Shaping a minibinder against a bacterial UPF0175 family protein

The surface that the binder covered on its target, a bacterial UPF0175 family protein, was formed by helices and their adjoining loops. It mixed aliphatic and aromatic side chains with polar and charged groups.

The target sequence was: MLTNTLCIPYSDDLLLSMKKSQEEFEDEARLLLAIKLYELGRVSTGVAAELAGISRVAFLFELGRLGLSPLGQTPDEVAEDLANA

The 92-residue minibinder began as: SKELRRELRKLRQLLAIMIRVAELMKEGDIKRAAKLIKVFIKIYGGEGELREKAKELVEKLEKGEADEELKQKIFDVLFDMEDKVRAEIAAQ

In silico complex, binder last:
């Protein structure tokens, strides 16, 4: 059950810099926050996905699509290394 | 420290394998997906119910029981295994 709201004031200059509507920026900010908390090891995939408002598998695909394997390798590069070891 | 770097490398490998398994299952390449799940289980290295359940599910996958319910159960177990490794690192 969601019981808390994070309020972050920001200027129109930020929206102009990002070339996004308010809604687009806020959706992206939520996803990026969830991803970063997960990468830092502060939350599980389940908590991160809930924060981002998507399923756990969708969250996993977001990590892959952004090239965010932990510590910089793509999923294909890691899988190829493991298969060739 | 060396120990922390090794543990983080383990987490990186587990996550990368999960992503690749998800891609292969979406593409219908169940044989490669099953092979990578077995690698995941080996890297996980733990013992207990999660490991044994993962082995059971991958055997079902190899027997051609790759419906959406089995795929979901597999991901649930893989997520739980990765969560456990992450939690063990955080406790140190």
């Amino acid at each position: 059950m969601l019981t808390n709201t994070l309020c972050i004031p920001y200027s129109d200059d930020l929206l102009l810099s990002m070339k996004k509507s308010q809604e687009e920026f806020e959706d992206e900010a939520r996803l990026l926050l969830a991803i970063k908390l997960y990468e830092l090891g502060r939350v599980s995939t389940g908590v991160a996905a809930e924060l981002a408002g998507i399923s756990r598998v969708a969250f996993l695909f977001e990590l892959g699509r952004l090239g965010l394997s932990p510590l910089g390798q793509t999923p294909d590069e890691v899988a190829e290394d493991l298969a060739n070891a | 420290s060396k120990e922390l770097r090794r543990e983080l490398r383990k987490l990186r490998q587990l996550l990368a394998i999960m992503i690749r398994v998800a891609e292969l299952m979406k593409e219908g390449d169940i044989k490669r997906a099953a092979k990578l799940i077995k690698v995941f289980i080996k890297i996980y290295g733990g013992e207990g119910e999660l490991r044994e359940k993962a082995k059971e599910l991958v055997e079902k996958l190899e027997k051609g029981e790759a419906d959406e319910e089995l795929k979901q159960k597999i991901f649930d177990v893989l997520f739980d295994m990765e969560d456990k490794v992450r939690a063990e690192i955080a406790a140190q």

All structures and outcomes here were computed, with no measured affinity behind them. Each trial was made from the best design so far, called the reference, and judged against it.

The first trial changed leucine 15 to valine in the binder's first helix, and the mutant was predicted to be a large improvement. Leu15 had rested against target Tyr38 and Leu63, whereas Val15 kept Tyr38 and met Thr45. Binder Ile19 took up target Leu63 and binder Lys26 reached target Phe61, although the losses included a hydrogen bond from binder Glu82 to target Tyr38. The shorter side chain may have let the helix settle more favorably. This design became the reference.

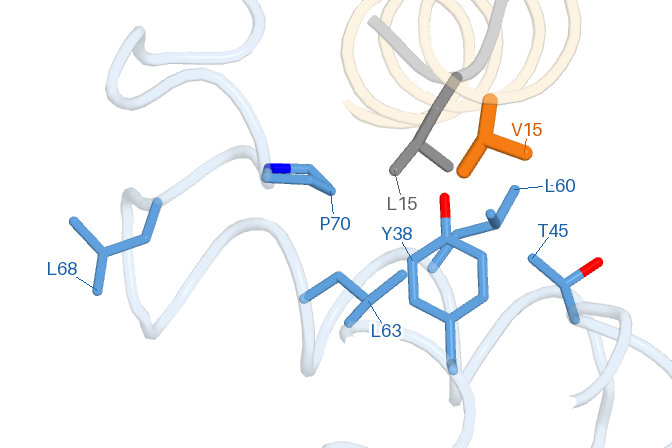
Leucine 15 (gray) to valine (orange), with target residues in blue, including Tyr38, Thr45 and Leu63. Dashes in these pictures mark polar contacts in a single prediction; the text follows the consensus of the predictions, so the two can differ.

Relative to the reference, isoleucine 19 to alanine gave a far poorer predicted binder. Ile19, one turn beyond Val15, had lain against target Leu60, Leu63 and Pro75. With alanine, the binder could not be placed reliably, suggesting that a methyl group was too small to cover this hydrophobic patch.

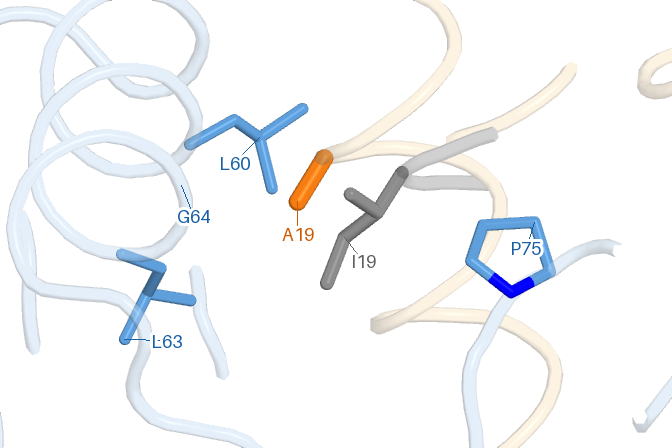
Isoleucine 19 to alanine, beside target Leu60, Leu63, Gly64 and Pro75.

The model indicated that lysine 35 to arginine, in the second helix, left the interface about as strong as before. Lys35 had only grazed target Ala83, and Arg35 found no lasting partner. Exchanging positive side chains at the margin apparently mattered little, and lysine was retained.

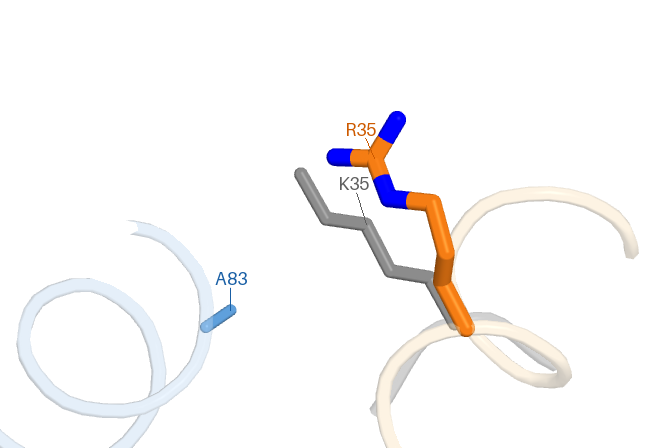
Lysine 35 to arginine, with target Ala83.

Changing phenylalanine 79 to serine, in the fourth helix, looked like a large step backward in the prediction. The ring had lain across target Arg56, Val57 and Leu60, and the mutant had no dependable bound arrangement. A small, polar serine presumably could not replace that broad nonpolar surface.

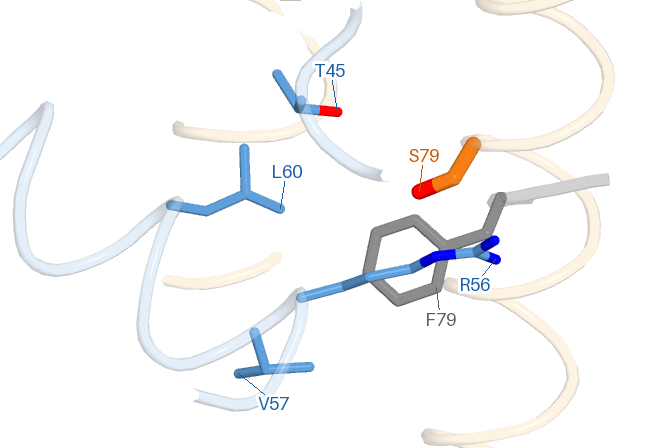
Phenylalanine 79 to serine, beside target Thr45, Arg56, Val57 and Leu60.

The next trial combined isoleucine 19 to valine, arginine 32 to phenylalanine and phenylalanine 79 to tyrosine, and predicted binding fell far below that of the reference. No trustworthy complex emerged. Binder Arg32, in the second helix, had lacked a stable contact, so suspicion fell on the shortened side chain at 19 and the added hydroxyl at 79, both positions that had faced target Leu60. The trial could not separate the three effects.

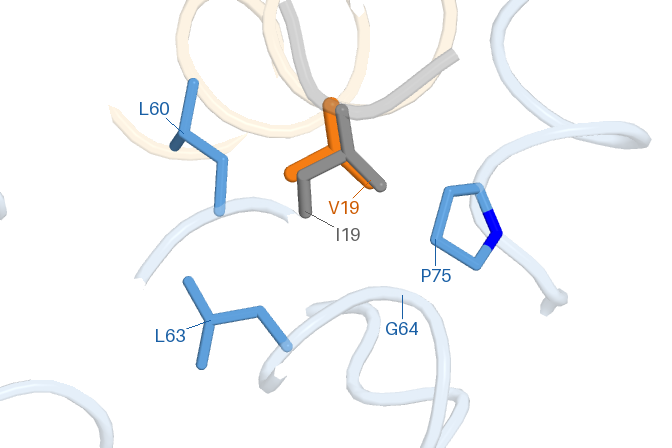
Isoleucine 19 to valine, with target Leu60, Leu63, Gly64 and Pro75.

According to the model, phenylalanine 79 to leucine greatly weakened the interface. The binder's position against target Arg56, Val57 and Leu60 became uncertain. Since leucine is also hydrophobic, the result suggested that the size or flatness of the ring mattered too.

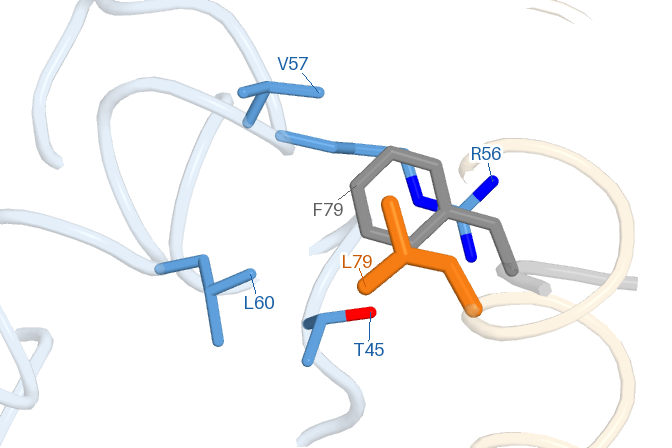
Phenylalanine 79 to leucine, near target Arg56, Val57 and Leu60.

The arginine 12 to glycine mutant looked neither better nor worse in the prediction. From the first helix, Arg12 had touched target Pro70 and hydrogen-bonded to the backbone of Glu39. Gly12 merely brushed target Pro70 and Leu71, and nearby binder residues lost contact with target Val78 and Leu82. These interactions seemed dispensable, but their removal brought no gain, and arginine stayed.

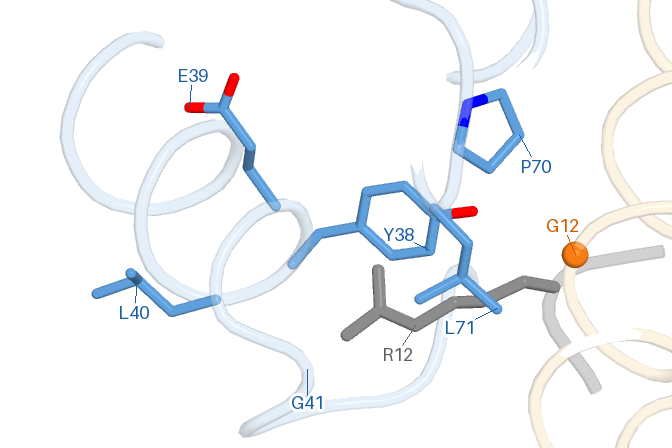
Arginine 12 to glycine, with target residues including Glu39, Pro70 and Leu71.

Compared with the reference, arginine 86 to methionine made a better predicted binder. Arg86, in the fourth helix, had hydrogen-bonded to the backbone of target Gly41 and Val43 and leaned on Val43 and Ser44. Met86 kept only the packing against Val43. The contacts alone did not explain the gain, though a neutral side chain may have been easier to withdraw from water than a charged one. Met86 joined Val15 in the reference.

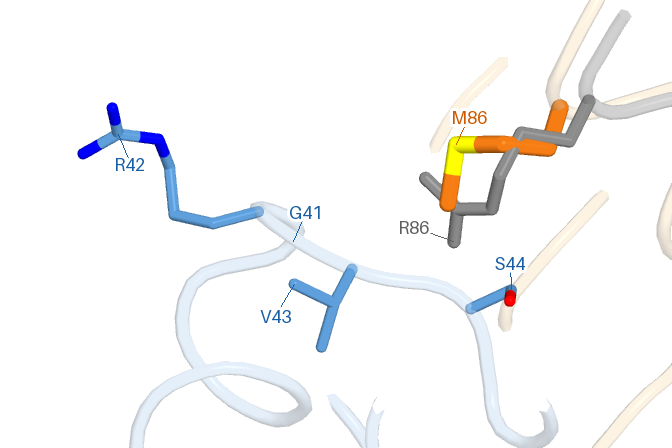
Arginine 86 to methionine, beside target Gly41, Arg42, Val43 and Ser44.

The modelled interface was much weaker after changing phenylalanine 79 to methionine. Where the ring had covered target Arg56, Val57 and Leu60, no reliable contacts could be assigned. A flexible nonpolar chain appeared to be a poor substitute for a rigid aromatic face.

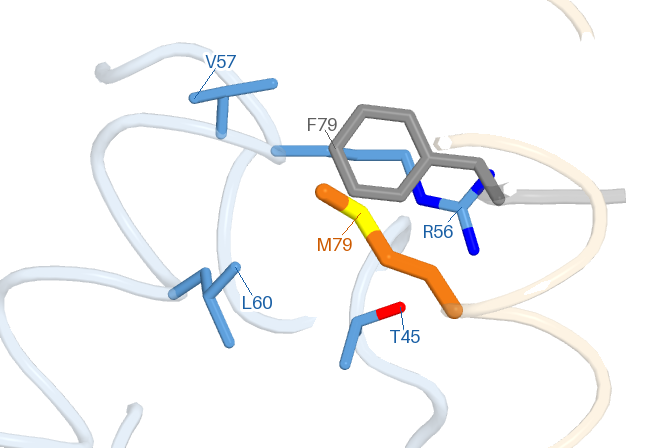
Phenylalanine 79 to methionine, with target Arg56, Val57 and Leu60.

Arginine 12 to valine was predicted to be a step backward. Val12 preserved the contact with target Pro70 and added Gln73, while binder Glu23 lost its contact with target Phe61. Because glycine had been tolerated, losing arginine was an unlikely explanation by itself. The branched valine may instead have shifted how the helix lay.

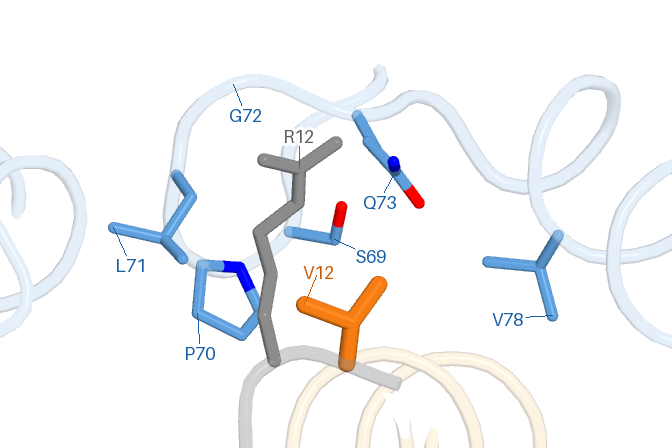
Arginine 12 to valine, with target residues including Pro70 and Gln73.

Set against the reference, lysine 26 to leucine gave a roughly equivalent predicted binder. Both side chains reached from the first helix to target Phe61, probably because the hydrocarbon stem of lysine served much as leucine did. The replacement was not kept.

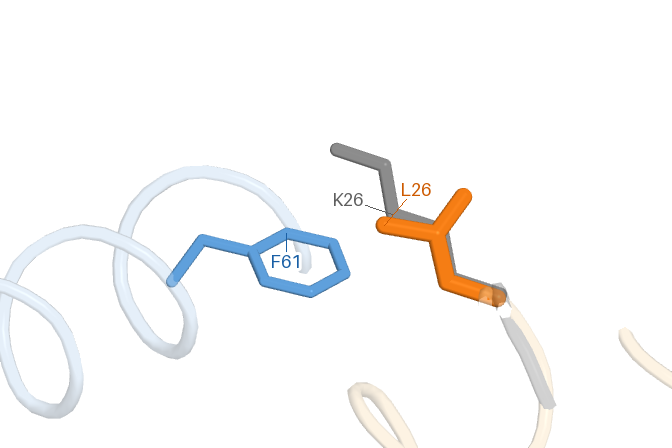
Lysine 26 to leucine, beside target Phe61.

Together, isoleucine 19 to tyrosine, phenylalanine 75 to arginine and phenylalanine 79 to arginine severely weakened the computed interface. All three original residues, including Phe75 in the fourth helix, had gathered around target Leu60, and the variant found no convincing placement. A bulky ring and two positive charges probably suited this hydrophobic cluster poorly, although no single replacement could be blamed.

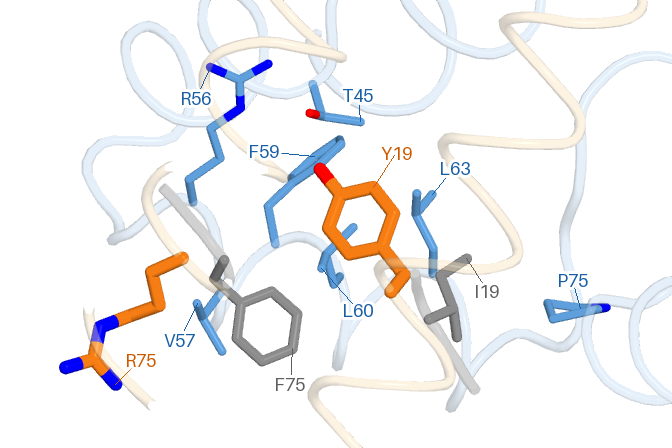
Isoleucine 19 to tyrosine and phenylalanine 75 to arginine, laid onto the earlier design's pose near target Val57, Leu60 and Leu63.

The valine 15 to methionine mutant came out as a large predicted setback. Met15 exchanged target Thr45 for Leu63 while keeping Tyr38, restoring the pattern of the original leucine. Binder Glu82 likewise returned to target Tyr38, giving up its packing and backbone hydrogen bond with Thr45, and binder Glu23 left target Phe61. Both longer side chains thus seemed to hold the binder in a less favorable position than valine did.

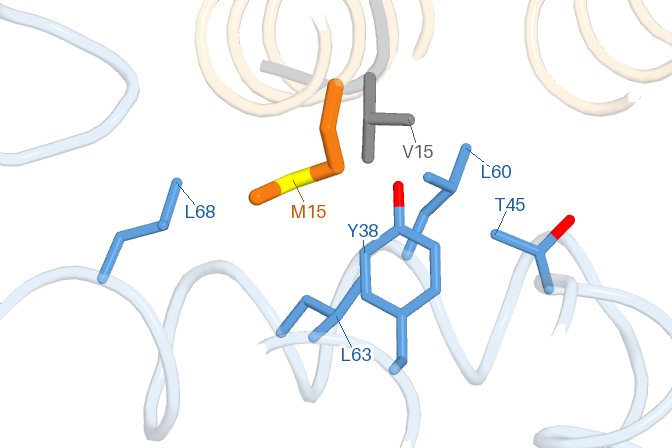
Valine 15 to methionine, near target Tyr38, Thr45 and Leu63.

Combining arginine 20 to asparagine, leucine 36 to tyrosine and phenylalanine 75 to isoleucine gave a design expected to bind about as well as the reference. In the first helix, Arg20 had formed a salt bridge with target Asp76 and touched Ala79, whereas Asn20 only skimmed Ser69. In the second, position 36 traded target Ala79 for Thr74, Pro75 and a hydrogen bond to the Gln73 backbone. Binder position 75 lost target Leu60 and scarcely reached Val57. Gains may have offset losses, and none of the replacements was carried forward.

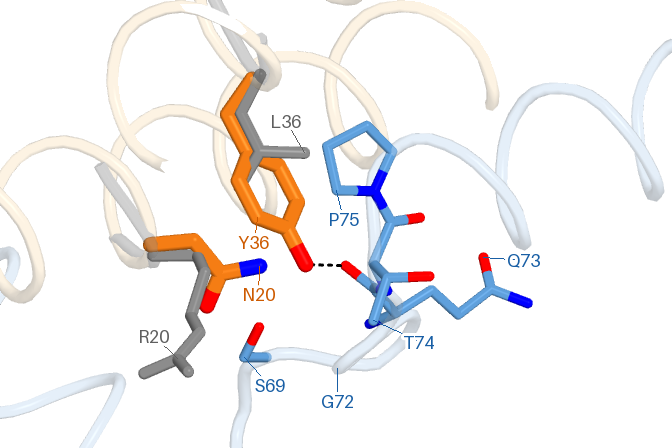
Leucine 36 to tyrosine and arginine 20 to asparagine, with the old binder laid onto the new pose near target Ser69, Gln73, Thr74 and Pro75.

In the model, arginine 20 to valine left the strength of the interface essentially intact. Val20 gave up target Asp76 and Ala79 for Pro75 and Val78, and binder Leu24 also met Pro75. Either the salt bridge had contributed little or nonpolar packing made up for it. The reference kept Arg20.

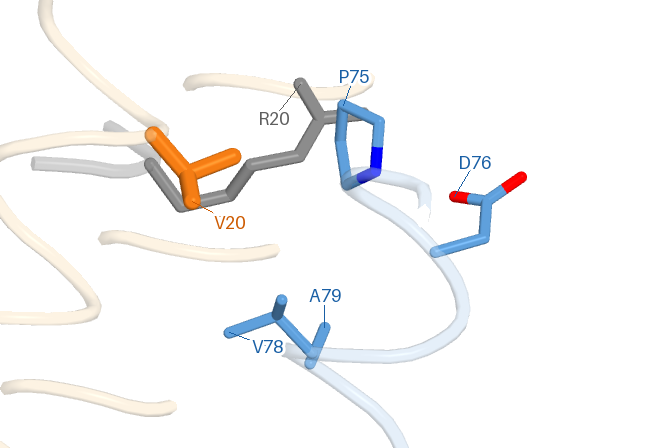
Arginine 20 to valine, with target Pro75, Asp76, Val78 and Ala79.

Phenylalanine 79 to glutamine looked like a major loss in the prediction. The binder no longer had a well-defined seat on target Arg56, Val57 and Leu60. A flexible side chain ending in a polar amide presumably matched neither the shape nor the chemistry of that patch.

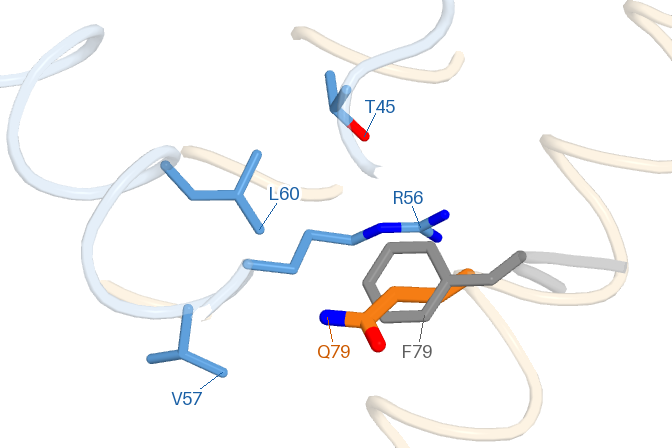
Phenylalanine 79 to glutamine, beside target Arg56, Val57 and Leu60.

Relative to the reference, leucine 11 to alanine, glutamate 23 to glutamine and methionine 86 to tryptophan together made a better predicted binder. In the first helix, position 11 had no persistent target contact before or after, and Gln23 only brushed target Phe61 and Gly64, where Glu23 had rested on Phe61. Trp86 spread beyond target Val43 to Gly41, Arg42 and Ser44. Coverage of this loop by the broad indole ring was a plausible source of the gain, but no variant isolated it. All three replacements were kept.

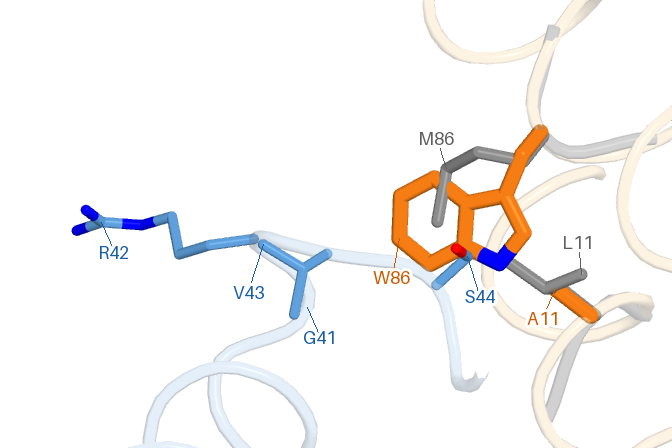
Methionine 86 to tryptophan and leucine 11 to alanine, with the old binder laid onto the new pose and target Gly41, Arg42, Val43 and Ser44 shown.

This design, carrying Ala11, Val15, Gln23 and Trp86, was the best overall. Its interface was modelled with confidence, and it was predicted to bind far better than the starting design.

Its sequence was: SKELRRELRKARQLVAIMIRVAQLMKEGDIKRAAKLIKVFIKIYGGEGELREKAKELVEKLEKGEADEELKQKIFDVLFDMEDKVWAEIAAQ

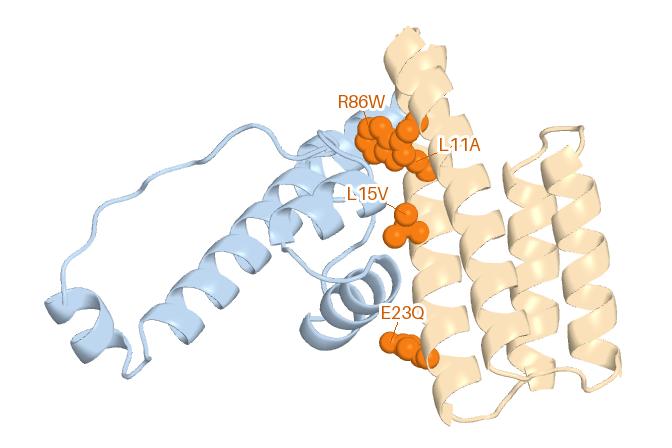
The whole final complex, with the target in pale blue, the binder in pale orange and side chains that differ from the start as orange spheres.

The predictions favored a binder that covered the hydrophobic patch around target Val57, Leu60 and Leu63 with Phe79 and Ile19, flanked by Met18 and Phe75. They preferred a compact valine at binder position 15, against target Tyr38 and Thr45, and a large, uncharged side chain at 86, over the loop around target Val43. In the best model, binder Glu82 hydrogen-bonded to target Thr45 and joined binder Asp83 in salt bridges to target Arg56, although neither acidic residue was varied. Binder positions 20, 26 and 35 tolerated the replacements tried. The choices to avoid, by these predictions, were longer side chains at 15, valine at 12, trimming Ile19 to alanine, and exchanging the phenyl ring at 79 for an aliphatic or polar side chain.